The target is LptA from Acinetobacter larvae, a periplasmic protein that helps carry lipopolysaccharide to the outer membrane. The binder is a 71-residue minibinder. All structures and outcomes here are model predictions, and none has been checked by experiment.

Target sequence: MMAMLCSHSYAAKVDPDFQQAIHIQAEYANVNLDQGGGKISGQFIATQGSMQIMAEQVDLRQQPDKSLDHLIATGHPVKFKKTNYQNGEHLNGSAQHIDYNAKTLVLTLTGQAHLSSDQGRDMRAHQIVYALTSGEIEAKTVQIIIPPSKQQHSIPLRP

Starting binder: MKKRNVSIPLEQIKGVLFLGMAYRDEDGKVKKEYLSSDKSEELLEEFKKRHEEELDKLFEELKKELEEEKQ

The predicted pose of the binder on its target:
Amino acid sequence: MMAMLCSHSYAAKVDPDFQQAIHIQAEYANVNLDQGGGKISGQFIATQGSMQIMAEQVDLRQQPDKSLDHLIATGHPVKFKKTNYQNGEHLNGSAQHIDYNAKTLVLTLTGQAHLSSDQGRDMRAHQIVYALTSGEIEAKTVQIIIPPSKQQHSIPLRP
Amino acid sequence: MKKRNVSIPLEQIKGVLFLGMAYRDEDGKVKKEYLSSDKSEELLEEFKKRHEEELDKLFEELKKELEEEKQ
Repeated sequence: MMAMLCSHSYAAKVDPDFQQAIHIQAEYANVNLDQGGGKISGQFIATQGSMQIMAEQVDLRQQPDKSLDHLIATGHPVKFKKTNYQNGEHLNGSAQHIDYNAKTLVLTLTGQAHLSSDQGRDMRAHQIVYALTSGEIEAKTVQIIIPPSKQQHSIPLRP
Repeated sequence: MKKRNVSIPLEQIKGVLFLGMAYRDEDGKVKKEYLSSDKSEELLEEFKKRHEEELDKLFEELKKELEEEKQ
């Protein structure tokens, strides 16, 4: 690879949200950082700057070194909001599950995933992956691909 | 079980995960806790200064609610 391209310069300016604390509101929480995480439930709302996740239940998972690994949210639906500060886009999302990977800063929306914005974006898929630092967003239909591995089918993304 | 919305600040500072909570425990007592993934008194005090007012308000609201239930 070309040596240390401009990635450091972009990462330094990208997103003020990750300099903010996460503020969680919920009805119930059972958290034990000595035993690898916790469960938080009941009208769950997490806010980190412009980023907001609303769910019925969240699992908080830790790495073996006890640092934050994942936040896994479930609901009917789980809802998501964020400003993409690279382009000013205001995103709204929903799914049955949202997995926030706190190490890679990747959000994965799974199960009737929908992501829309004030700049005309409207994506519907089984899974949508949003790389928060780069702003890249990709739709995937993983569930449709698995069963007919022997056959070559093109399955429309629109159900 | 009736529960109030609980505000839980969570922050990672220099690789250490911090979390604050105010809640009612299984004995019905109101508690306020700060949790961390590693021991650092300096970083814990920094985290507390940012979030203590929020947690103190929640703690007092839970105490008031508990006293009303005893009447």

The site centres on the stretch of LptA from Ala21 to Asp34, which is mostly strand, together with neighbours such as Leu60 and Lys66 to Leu68. The binder's first strand lies alongside it, with Val6, Ile8 and Leu10 forming backbone hydrogen bonds to the target's Ala26, Ile24 and Ile22, respectively. Its second and third strands bring side chains against the target's Val31, Leu33 and Leu68.

Each mutant is compared with the reference, the best design so far, which at first is the starting binder.

## Mutant 1: Leu10Glu and Leu35Phe

If Leu10Glu and Leu35Phe are made together, binding is predicted to be far poorer. In the reference, the binder's Leu10 packs against the target's Ile22 and Leu60, while Leu35, on the third strand, rests on the target's Val31 and Leu33. The mutant has no reliable bound structure, so its new contacts are unknown. Burying a charged glutamate among hydrocarbon side chains is probably costly, and phenylalanine may crowd its neighbours, but this pair cannot separate the effects.

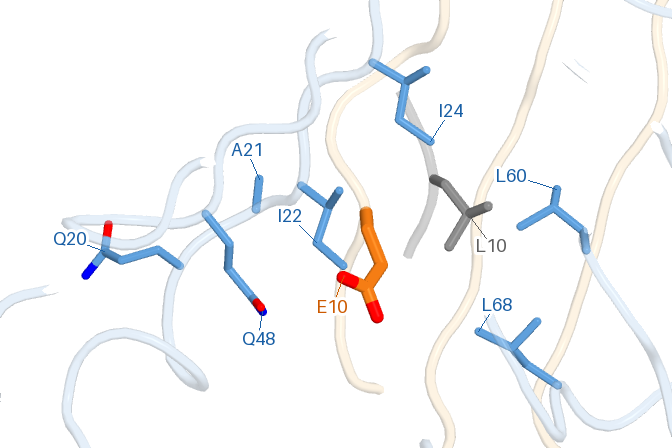
Leu10Glu near the target's Ile22, Ile24, Leu60 and Leu68, with the old side chain in gray, the new one in orange and target residues in blue. Only one of the repeated predictions is pictured each time, with dashes for its possible hydrogen bonds; a bond that most other predictions lack is treated as absent in the text.

## Mutant 2: Leu17Phe and Leu19Gln

With Leu17Phe and Leu19Gln, the binder is expected to bind much less readily. Both positions lie on its second strand, where Leu17 leans on the target's Leu68 and Leu19 grazes Val31 and Leu60. No dependable placement emerges for the mutant. One edit adds a rigid ring and the other puts a polar amide beside hydrophobic residues, and either could spoil the fit.

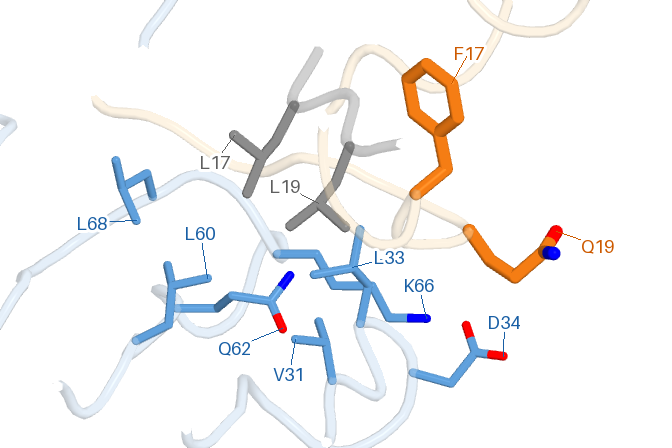
Leu17Phe and Leu19Gln laid onto the reference pose, near the target's Val31, Leu33, Leu60 and Leu68.

## Mutant 3: Ile8Tyr

Introducing Ile8Tyr is predicted to lower binding. The binder's Ile8 meets the target's Ile24 through both backbone and side chain, and the mutant's position on the target is uncertain. Isoleucine branches at its beta carbon, which favors a strand, and packs compactly against another isoleucine. Tyrosine may be too long for this space.

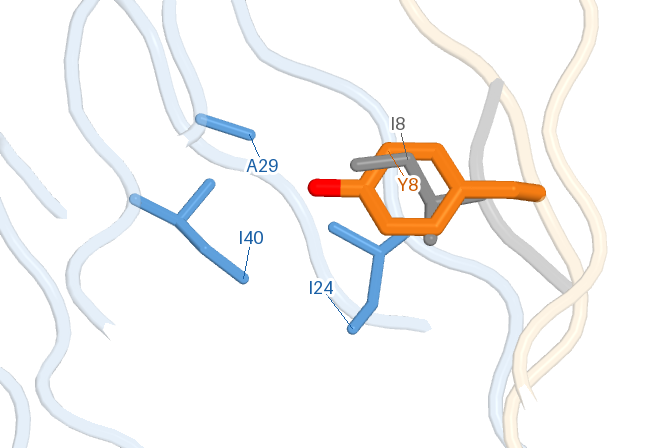
Ile8Tyr beside the target's Ile24, Ala29 and Ile40.

## Mutant 4: Gln12Val

Computed against the reference, Gln12Val is strongly negative for binding. The binder's Gln12, on the first strand, hydrogen-bonds to the backbone of the target's Leu68. Valine is shorter and has no side-chain donor or acceptor. The mutant yields no trustworthy complex, and losing that polar anchor is a plausible cause.

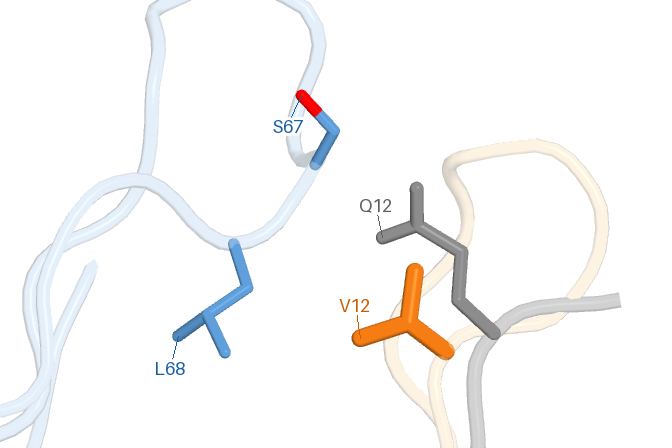
Gln12Val next to the target's Ser67 and Leu68.

## Mutant 5: Leu10Asn

The Leu10Asn mutant's predicted grip is much looser than the reference's. Its arrangement on LptA is unresolved, but the comparison is useful because asparagine is close to leucine in size. Placing an amide against the target's Ile22 and Leu60 would strip it of water with little in return, which suggests that the binder needs hydrophobic character here.

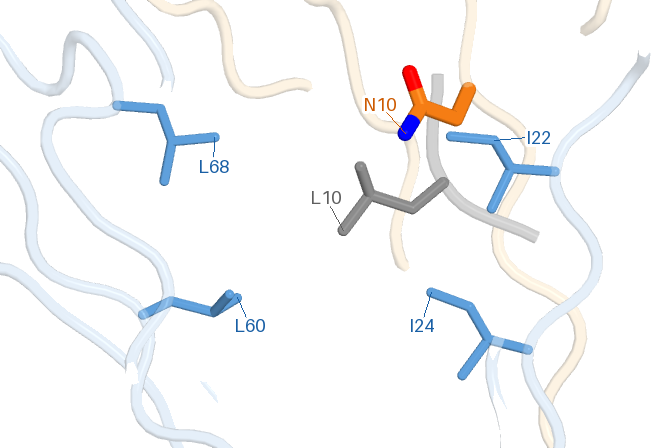
Leu10Asn among the target's Ile22, Ile24, Leu60 and Leu68.

## Mutant 6: Leu10Phe

After Leu10Phe, the binder is expected to hold on more loosely than the reference does. Leucine's packing on the target's Ile22 and Leu60 gives way to an uncertain pose. The loss is smaller than with asparagine, perhaps because phenylalanine is still hydrophobic. Shape seems to matter too, since a flat ring fills space differently from a branched chain.

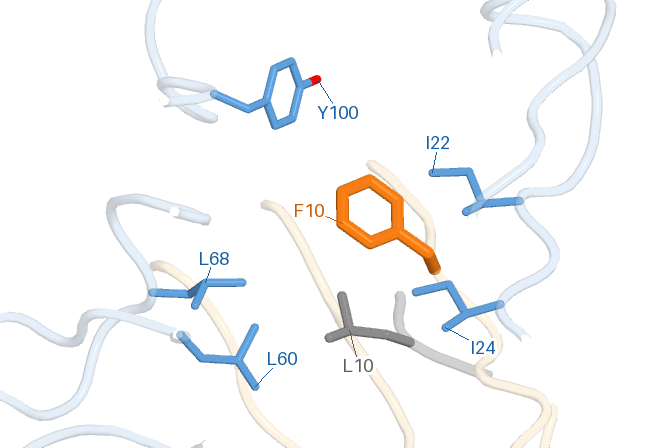
Leu10Phe with the target's Ile22, Ile24, Leu60, Leu68 and Tyr100.

## Mutant 7: Ser36Asp

If Ser36Asp is made, binding is likely to be far poorer, according to the prediction. The binder's Ser36, on the third strand, only brushes the target's Leu33, and the mutant finds no convincing placement. So light a contact does not explain the loss, though aspartate's charge and poor strand preference may contribute.

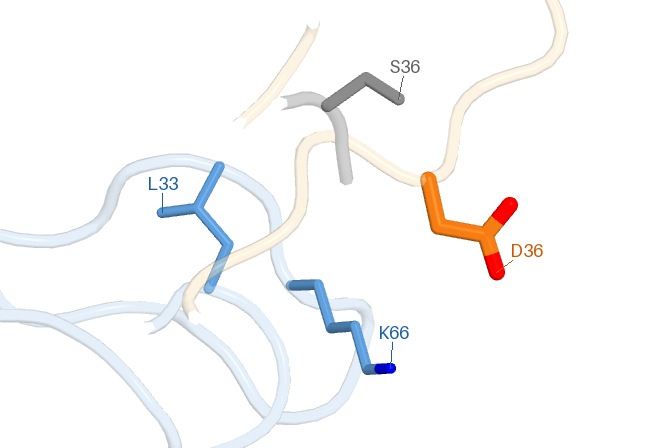
Ser36Asp laid onto the reference pose, near the target's Leu33 and Lys66.

## Mutant 8: Arg4Asn and Leu35Phe

Carrying Arg4Asn and Leu35Phe, the binder is predicted to bind less readily. Its Arg4, in the N-terminal loop, skims the target's Ala26 and Glu27, while Leu35 packs on Val31 and Leu33. The mutant's contacts cannot be read reliably. Removing a positive charge near Glu27 could hurt, as could the bulkier ring. Leu35Phe has now appeared in two losing pairs, but never alone, so its own effect is unknown.

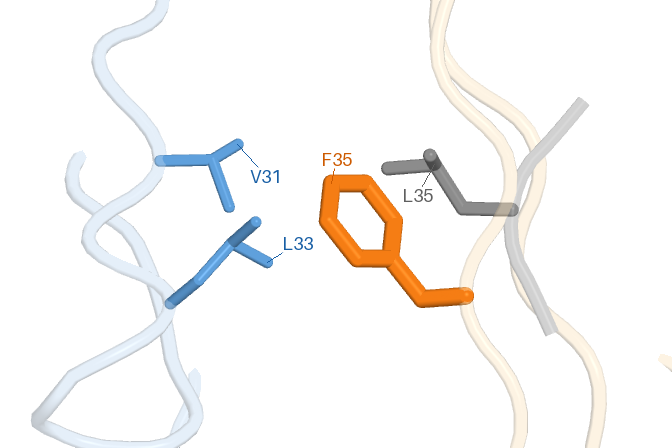
Leu35Phe against the target's Val31 and Leu33.

## Mutant 9: Leu10Tyr

Introducing Leu10Tyr is expected to lower binding sharply. No clear complex replaces the one in which leucine sits against the target's Ile22 and Leu60. Tyrosine combines the apparent drawbacks of phenylalanine and asparagine, being both bulky and polar at its tip. All the edits tried here are consistent with a snug, nonpolar pocket.

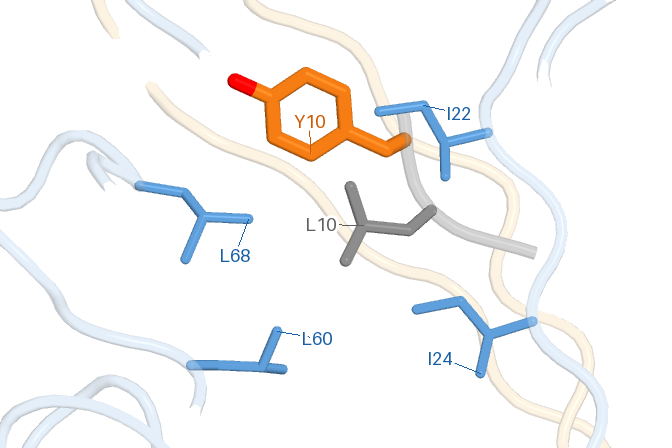
Leu10Tyr amid the target's Ile22, Ile24, Leu60 and Leu68.

## Mutant 10: Val6Leu

The computed outcome of Val6Leu is strongly negative for binding. The binder's Val6 pairs with the target's Ala26 through the backbone, and the mutant has no credible docked position. Leucine could make the same hydrogen bond, so the contacts offer no direct explanation. It is, however, longer than valine and lacks the beta branch that favors an extended strand.

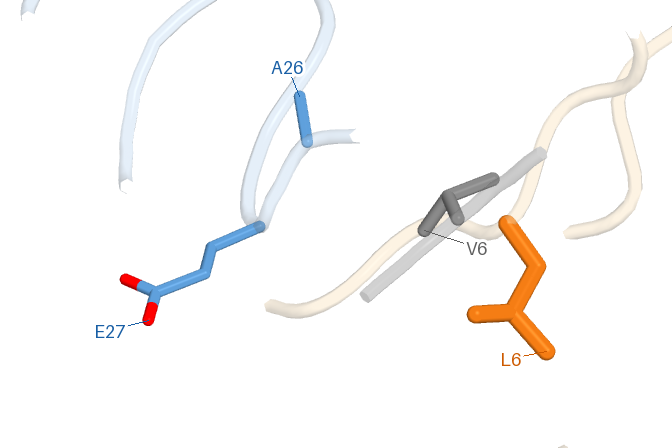
Val6Leu laid onto the reference pose, beside the target's Ala26 and Glu27.

## Mutant 11: Glu11Pro

The Glu11Pro mutant's modelled grip is far looser than before. The binder's Glu11 rests on the target's Ala21, immediately after the paired Leu10. Proline restricts the backbone and has no amide hydrogen to donate, so it may distort the strand just where it meets LptA. The mutant's pose is too uncertain to confirm this.

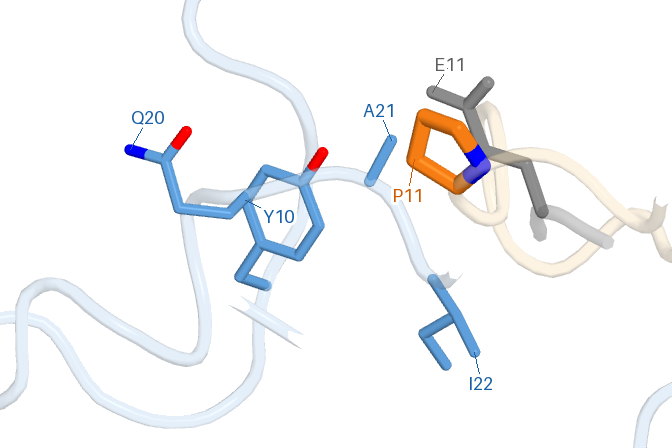
Glu11Pro near the target's Gln20, Ala21 and Ile22.

## Mutant 12: Asn5Ser and Val6Leu

After Asn5Ser and Val6Leu, the binder is predicted to hold on more loosely than the reference. Its loop residue Asn5 lightly touches the target's Ala26 and Glu27, next to Val6's backbone bond with Ala26. The loss is milder than for Val6Leu alone, so serine may offset some of it, but neither mutant gives a reliable structure to show how.

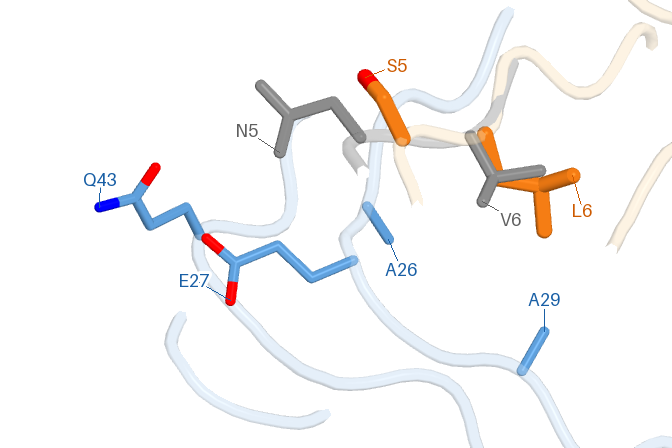
Asn5Ser and Val6Leu near the target's Ala26, Glu27, Ala29 and Gln43.

## Mutant 13: Asn5His

If Asn5His is made, predicted binding is far poorer. The mutant does not settle into a dependable pose, and Asn5's faint contact with the target's Ala26 and Glu27 hardly accounts for that. A small side chain may better suit the binder's backbone as it enters the first strand.

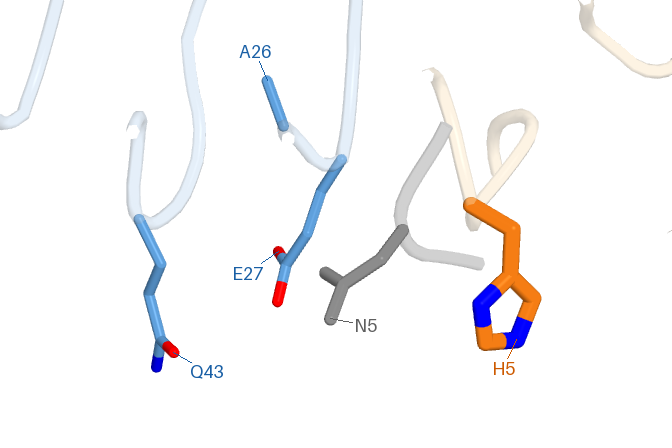
Asn5His beside the target's Ala26, Glu27 and Gln43.

## Mutant 14: Asn5Met and Gly15Leu

With Asn5Met and Gly15Leu, the binder is expected to bind much less readily. Both are binder loop positions with marginal contacts, Asn5 at the target's Ala26 and Glu27, and Gly15 at Ser67. The mutant's placement is again unclear. Methionine adds bulk, as histidine does, while leucine may resist a turn that glycine makes easily. Either edit could be responsible.

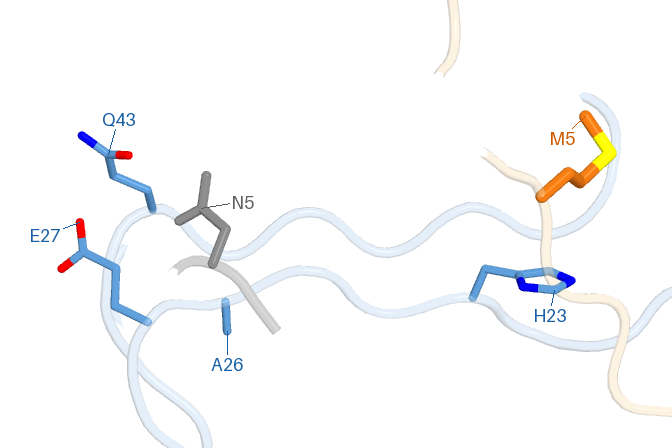
Asn5Met laid onto the reference pose, near the target's His23, Ala26, Glu27 and Gln43.

## Mutant 15: Lys2Ile

Introducing Lys2Ile is predicted to raise binding greatly. Lys2, in the binder's N-terminal loop, has no consistent contact with LptA, whereas isoleucine brushes the target's Tyr28 and Ala29. That touch alone seems too light for such a gain. One possibility is that a hydrophobic, strand-favoring residue helps the N-terminus lie extended along the target. This mutant becomes the reference.

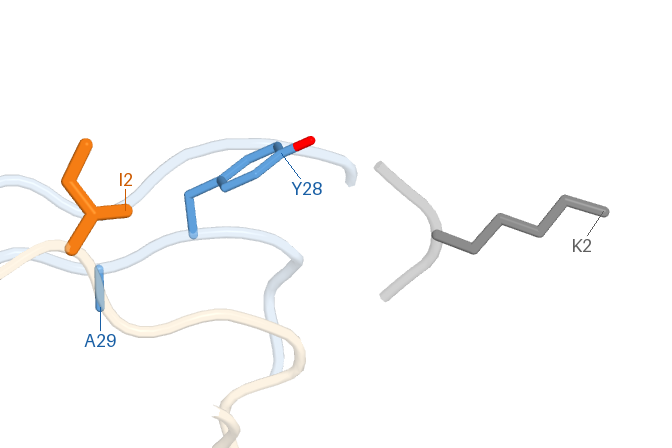
Lys2Ile near the target's Tyr28 and Ala29, with the old binder laid onto the new pose.

## Mutant 16: Leu35Gln

Computed against the new reference, Leu35Gln is positive for binding. In that reference, the binder's Leu35 packs on the target's Leu33. Glutamine keeps this packing and adds hydrogen bonds to the backbone of Val31 and Leu33. The gain probably arises because a strand edge offers polar backbone groups even where its side chains are hydrophobic, and glutamine can serve both. The reference now carries Lys2Ile and Leu35Gln.

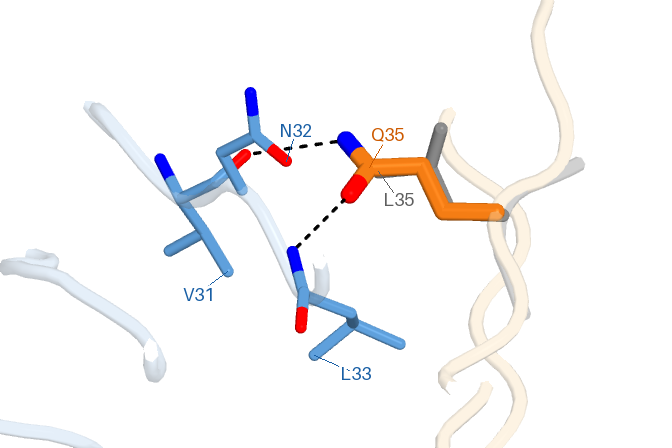
Leu35Gln alongside the target's Val31, Asn32 and Leu33.

## Mutant 17: His51Tyr

The His51Tyr mutant's predicted grip is looser than the reference's. His51, on the binder's helix, grazes the target's Ala21 and His23. Tyrosine packs more fully on Ala21 but gives up the touch with His23. These changes do not clearly explain the loss, though they show that closer packing need not improve a design. The edit is dropped.

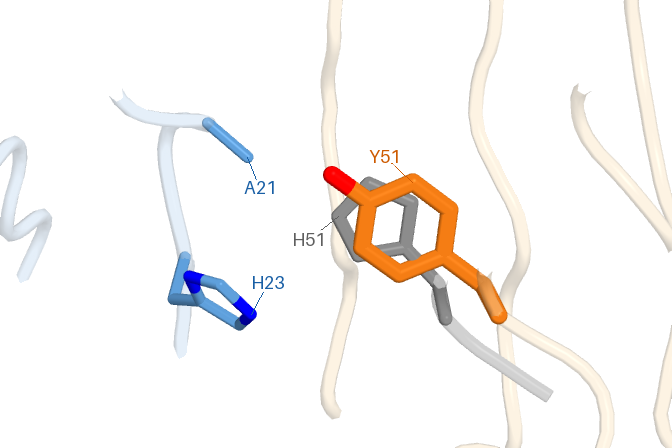
His51Tyr near the target's Ala21 and His23.

## Mutant 18: Lys3Tyr and Pro9Ile

After Lys3Tyr and Pro9Ile, the binder is expected to hold on more tightly than the reference does. In the reference, the binder's Lys3 forms a backbone hydrogen bond with the target's Ala29. Tyrosine retains it and also packs on Ala29. On the first strand, Pro9 only skims the target's Ile22 and His23, while isoleucine packs against His23 and should suit a strand better. Either edit or both may supply the gain, and both are kept.

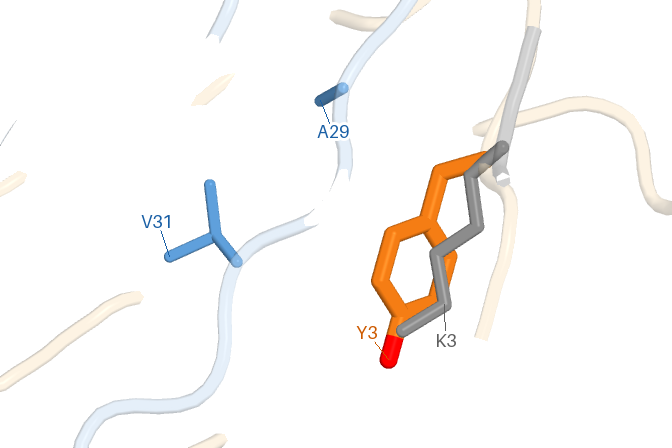
Lys3Tyr next to the target's Ala29 and Val31.

## The best design

The best design carries Lys2Ile, Lys3Tyr, Pro9Ile and Leu35Gln. It is predicted to bind far better than the starting binder, and its interface is modelled with confidence.

Final binder: MIYRNVSIILEQIKGVLFLGMAYRDEDGKVKKEYQSSDKSEELLEEFKKRHEEELDKLFEELKKELEEEKQ

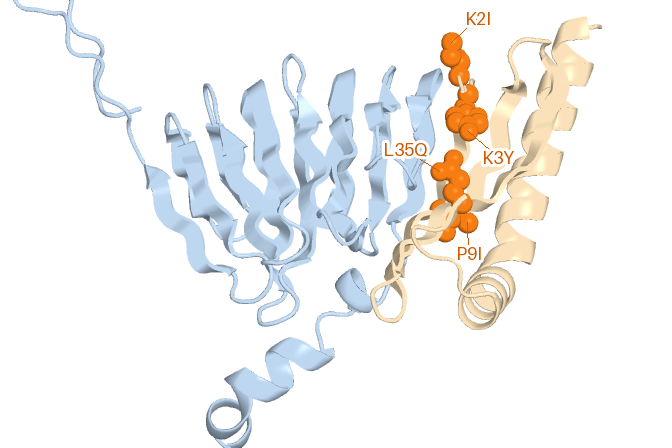
The final complex, with the target in pale blue, the binder in pale orange and the side chains that differ from the start as orange spheres.

## What LptA wants from a binder

The predictions favor a long strand pairing, in which the binder's Tyr3, Asn5, Val6, Ile8 and Leu10 bond to the backbone of the target's Ala29, Glu27, Ala26, Ile24 and Ile22, respectively. The preferred side chains are valine at 6, isoleucine at 8 and leucine at 10, with Leu17 and Leu19 covering the target's Leu33. Isoleucine at 2 gives the largest predicted gain, and Tyr3 and Ile9 help as a pair.

Polar side chains are favored where they can reach the target's backbone, as Gln12 does at Leu68 and Gln35 at Val31 and Leu33. The binder's Glu54 also hydrogen-bonds to the target's His23, though no edit tests its value.

The predictions argue against aromatic rings at binder positions 8 and 10, polar groups at 10, histidine at 5, leucine at 6, proline at 11, valine at 12, aspartate at 36 and tyrosine at 51. Most of these edits are tried only on the starting binder and leave no reliable structure, so the reasons for avoiding them remain inferences.